User: The target is the winged helix DNA-binding protein from Kineosporiaceae.

Target sequence: MSGRTAAEDDVGTAPELDTVIHAPARLRLVAALAALEPGDSIAFPRLQKLQDLTAGNLGAHLRKLEDAGYVAVEKTHRGRTPTTYVALTPRGRQALVDHTAALRALLEPVVPRPAARPVEETP

Starting minibinder: SEEELRAIRDVAYEVVKMAWERIKGLPEEERRRERERLTEHIVRRIREKFQNAIAYEELKRIIEEYFDEFAAQ

Advisor: All structures and outcomes here are predicted by a model, not measured in an experiment.

User: What does Arg45Trp do in the binder's second helix?

Advisor: It gives a predicted loss. Neither version docks convincingly, so contacts cannot explain why. The starting design remains the parent sequence.

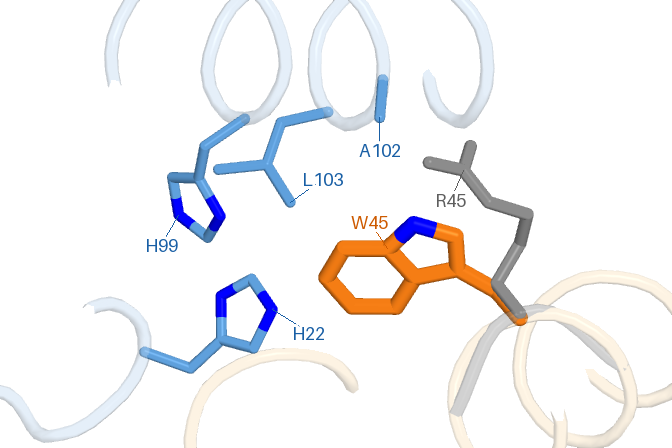
Arg45Trp near target His22, His99, Ala102 and Leu103, with the old binder overlaid on the new pose, old side chain gray, new orange and target residues blue. Dashes in these pictures mark polar contacts in a single prediction; a bond that most other predictions lack is treated as absent in the text.

User: What about Ala7Phe with Glu14Gln, in the first helix?

Advisor: The modelled interface improves greatly, and this becomes the parent sequence. A defined pose appears, with Phe7 against target Leu17, Asp18, Thr19 and His22, and Gln14 against target Leu27 and Leu103. Adding a ring and removing a charge near leucines could both help, but their effects are not separated.

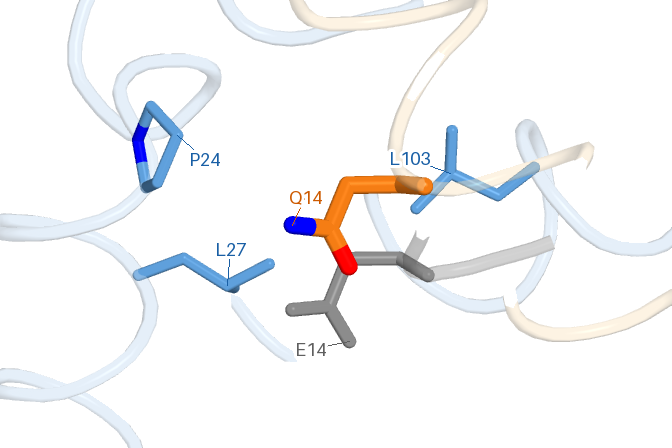
Glu14Gln with target Pro24, Leu27 and Leu103.

User: And Val11Ala with Met18Leu?

Advisor: The pair is computed to be strongly unfavorable. Val11 rests on target Leu17, whereas alanine only grazes Leu17 and Leu103. The binder's new Leu18 keeps target Leu103 and Arg104 but loses Leu107. Reduced nonpolar contact probably outweighs a new hydrogen bond from binder Arg45 to the target's Glu108 backbone.

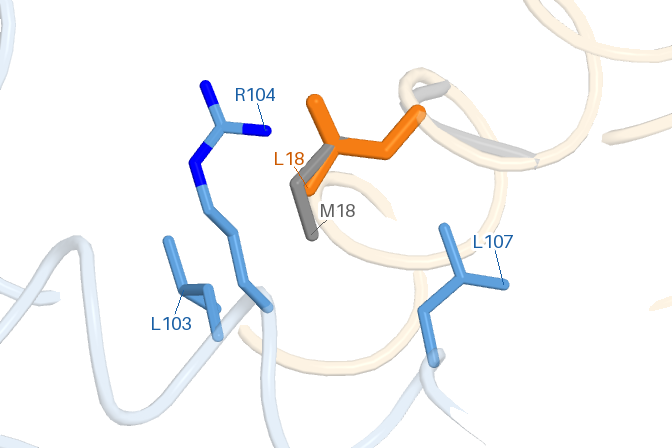
Met18Leu with target Leu103, Arg104 and Leu107, the old binder overlaid on the new pose.

User: How do Glu2Ala and Tyr13Arg fare?

Advisor: They bring a predicted gain and are carried forward. Neither first-helix position holds a lasting target contact before or after. Binder Arg45 gains a hydrogen bond to the target's Glu108 backbone, so the benefit may be indirect.

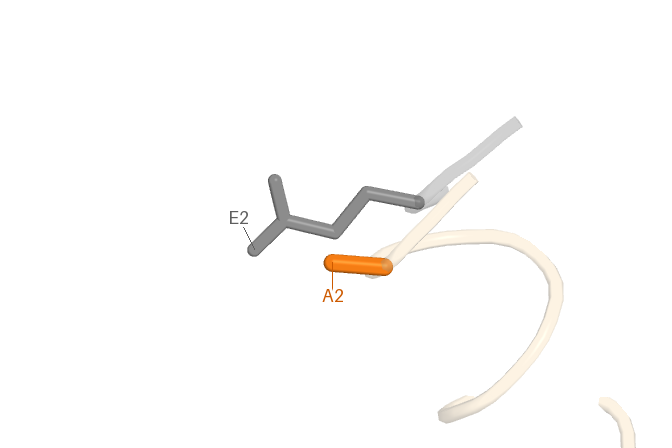
Glu2Ala, with no target residue close enough to show.

User: What happens with Ala19Leu and Arg45Lys?

Advisor: The modelled interaction gets much weaker. Binder position 19 touches target Leu107 either way. Arg45 hydrogen-bonds to the backbone of target Ala105 and Glu108 and lies against Leu106 and Val110, while lysine merely brushes Ala105, Leu106 and Glu108. Binder Val15 and His41 also lose contacts. Arginine's broad, hydrogen-donating tip may suit this backbone better, though the added leucine could also disturb the fit.

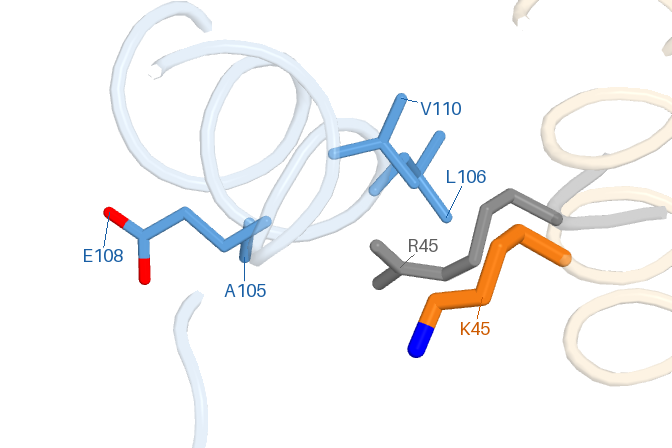
Arg45Lys with target Ala105, Leu106, Glu108 and Val110.

User: And Phe7Val with Lys49Glu?

Advisor: This is a large predicted loss, with no reliable pose left. Valine lacks the ring that covers target Leu17, Thr19 and His22. In the second helix, Lys49 touches target Leu17 and Leu106 and forms a salt bridge with Glu16, which glutamate would be expected to repel. Either substitution could be responsible.

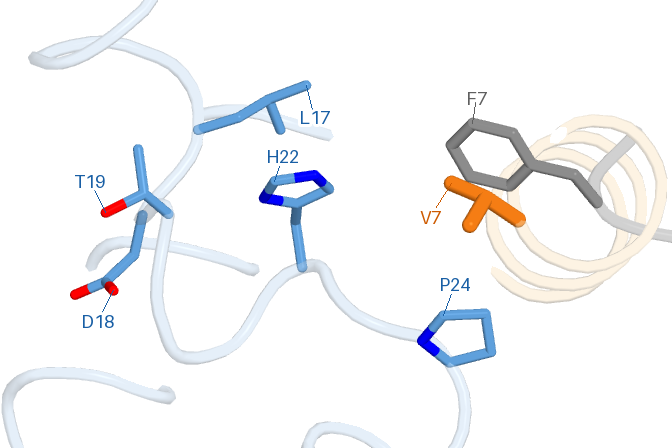
Phe7Val with target Leu17, Asp18, Thr19, His22 and Pro24.

User: What does Lys17Gln do in the first helix?

Advisor: The modelled interface improves, making this the parent sequence. Neither side chain stays in touch with the target, so the contacts leave the gain unexplained.

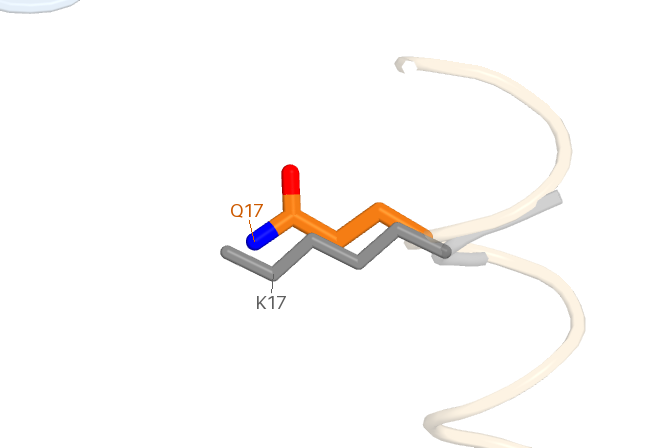
Lys17Gln, with no target residue close enough to show.

User: And Glu30Val with Glu40Ala?

Advisor: The prediction is essentially unchanged, and the parent sequence stays. Both second-helix positions lack persistent target contacts, with or without their charges.

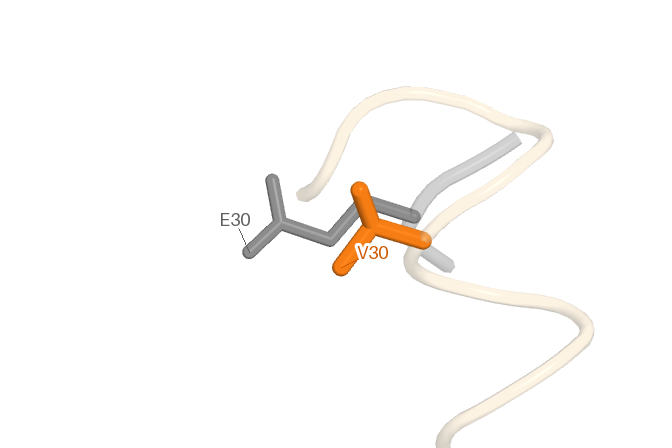
Glu30Val, with no target residue close enough to show.

User: What about Arg13Tyr with Gln14Phe?

Advisor: The modelled interface deteriorates sharply. Tyr13 newly touches target Pro24, and Phe14 meets Pro24 and Leu27. In the parent sequence, however, Gln14 hydrogen-bonds to target His99 and the His22 backbone while touching Leu27 and Leu103. Phenylalanine cannot make those bonds, a likely cost, although this variant also undoes part of an earlier gain at position 13.

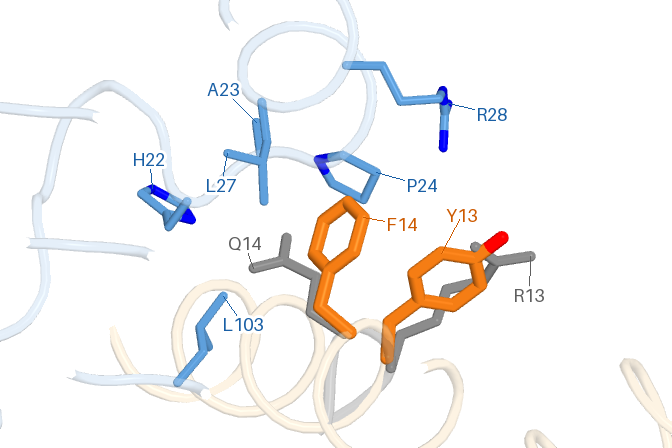
Gln14Phe and Arg13Tyr with target His22, Ala23, Pro24, Leu27, Arg28 and Leu103, the old binder overlaid on the new pose.

User: How about Phe7Met with Pro27Ser?

Advisor: The pair is computed to be about neutral and is not adopted. Methionine retains target Leu17, Thr19 and His22 but drops Asp18, suggesting that a long, flexible nonpolar chain can replace the ring. Binder position 27, in a loop, stays off the interface. Binder Arg45 loses its bond to the target's Glu108 backbone.

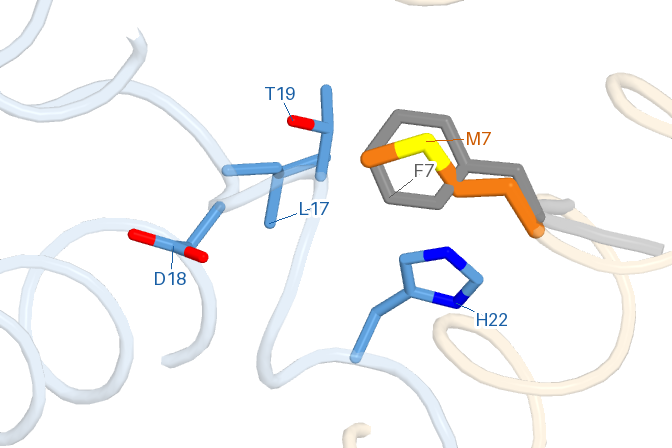
Phe7Met with target Leu17, Asp18, Thr19 and His22.

User: And Phe7Leu with Arg22Ala?

Advisor: A large predicted loss follows. Leucine retains only target His22 from the ring's patch. Alanine gives up binder Arg22's contact with target Leu107 and salt bridge to Glu108, while removing a positive charge near Arg104. New contacts from binder Met18 and Arg37 apparently cannot compensate.

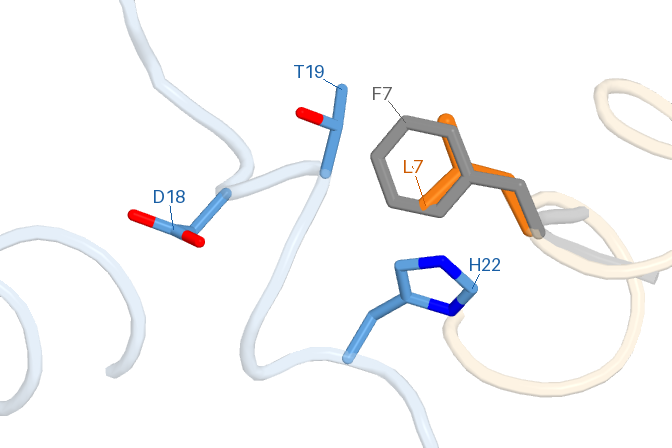
Phe7Leu with target Asp18, Thr19 and His22, the old binder overlaid on the new pose.

User: What does Val11Met do alone?

Advisor: It makes the modelled interaction much weaker. The side chain leaves target Leu17 for His22 and Leu106. Binder Phe7 loses target Asp18, and binder Asp10 loses its hydrogen bond to target His22. Despite added contacts from binder Phe7 and Met18, the longer chain seems to unseat the helix.

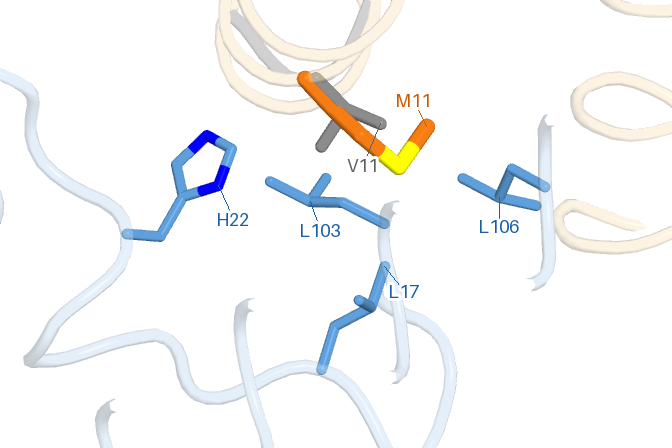
Val11Met with target Leu17, His22, Leu103 and Leu106, the old binder overlaid on the new pose.

User: And Phe7Tyr?

Advisor: It is computed to be highly unfavorable. Tyrosine keeps target His22 but loses Leu17, Asp18 and Thr19, although binder Met18 gains target Leu107. The added hydroxyl probably fits poorly where the plain ring sits.

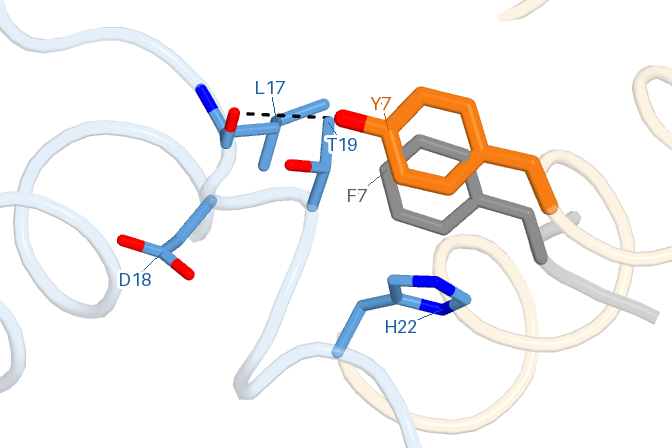
Phe7Tyr with target Leu17, Asp18, Thr19 and His22.

User: What about Val11Leu?

Advisor: The result is a predicted loss, milder than with methionine. Leucine keeps target Leu17 and adds Leu106, and binder Met18 gains contacts. Yet binder Phe7 again loses target Asp18, Asp10 loses its bond to target His22, and Val15 leaves target Leu103. Extra bulk here appears to displace neighboring residues.

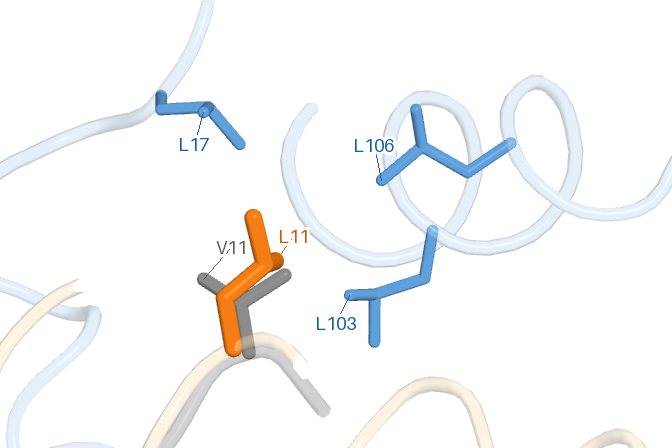
Val11Leu with target Leu17, Leu103 and Leu106.

User: And Phe7Tyr together with Ala19Met?

Advisor: The modelled interface deteriorates severely, and the binder's placement becomes uncertain. The parent sequence has Phe7 on its target loop and Ala19 against target Leu107. Tyrosine alone already gives a large predicted loss, so methionine's share is unclear.

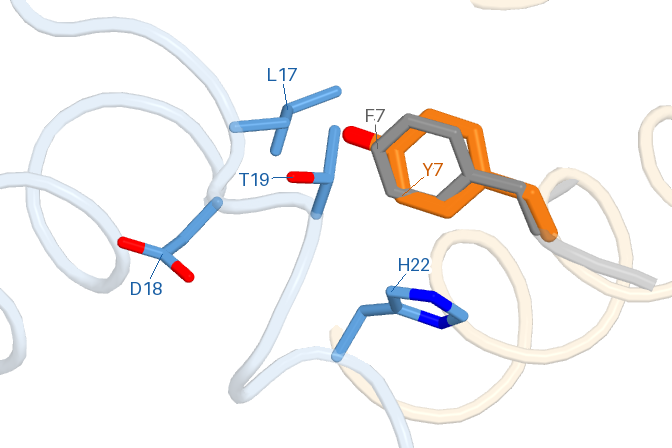
Phe7Tyr with target Leu17, Asp18, Thr19 and His22, the variant overlaid on the earlier pose.

User: What do Ile46Val and Lys49Val do?

Advisor: They produce a large predicted loss. Binder position 46 only skims target Leu106 either way. Val49 touches target Ala14 instead of Leu17 and Leu106, perhaps lacking lysine's reach. Binder Phe7 also loses target Asp18 and Thr19, and binder Asp10 loses its bond to target His22.

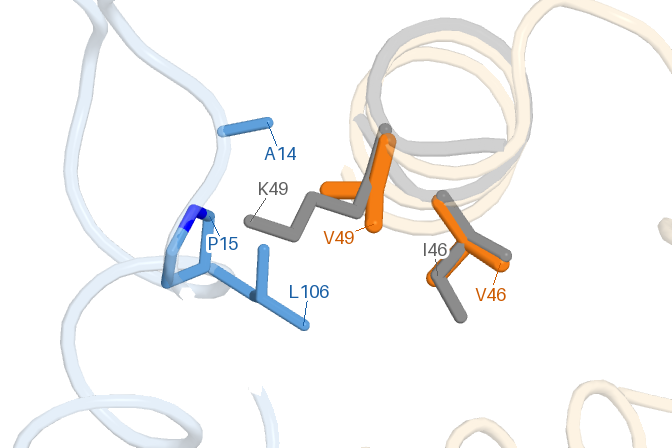
Lys49Val and Ile46Val with target Ala14, Pro15 and Leu106, the old binder overlaid on the new pose.

User: Which design is best overall?

Advisor: The one carrying Glu2Ala, Ala7Phe, Tyr13Arg, Glu14Gln and Lys17Gln, a large predicted gain over the start, with a confidently modelled interface.

Final sequence: SAEELRFIRDVARQVVQMAWERIKGLPEEERRRERERLTEHIVRRIREKFQNAIAYEELKRIIEEYFDEFAAQ

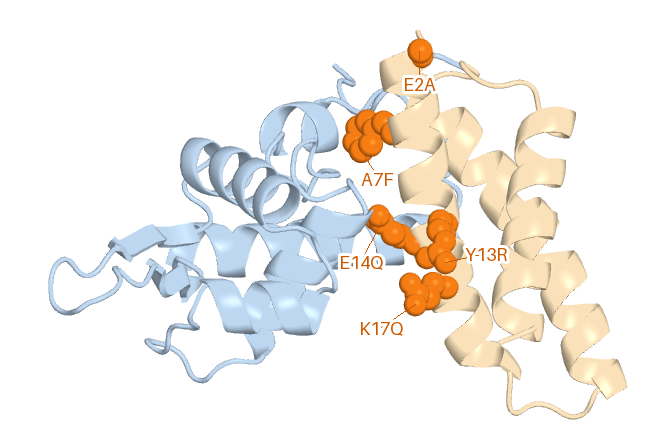
The final complex, with the target pale blue, the binder pale orange and side chains that differ from the start as orange spheres.

User: What does this target want from a binder?

Advisor: Along the target loop around Leu17 and His22, the predictions favor phenylalanine at binder position 7, with methionine apparently tolerated, and compact valine at 11. Binder Asp10 and Gln14 supply hydrogen bonds to target His22, and Gln14 also to His99.

Against target Leu103, Leu106 and Leu107, they favor the nonpolar surface of binder Val15, Met18, Ala19 and Ile42. Binder His41 and Arg45 bond to the backbone at that target helix's end, and Arg22 pairs with target Glu108. Binder Lys49 and Phe50 cover target Leu17. Most of these preferences are not tested singly.

The clearest substitutions to avoid in the binder are tyrosine at 7 and leucine or methionine at 11. Paired variants also caution against valine or leucine at 7, a ring at 14, and replacing Arg22, Arg45 or Lys49.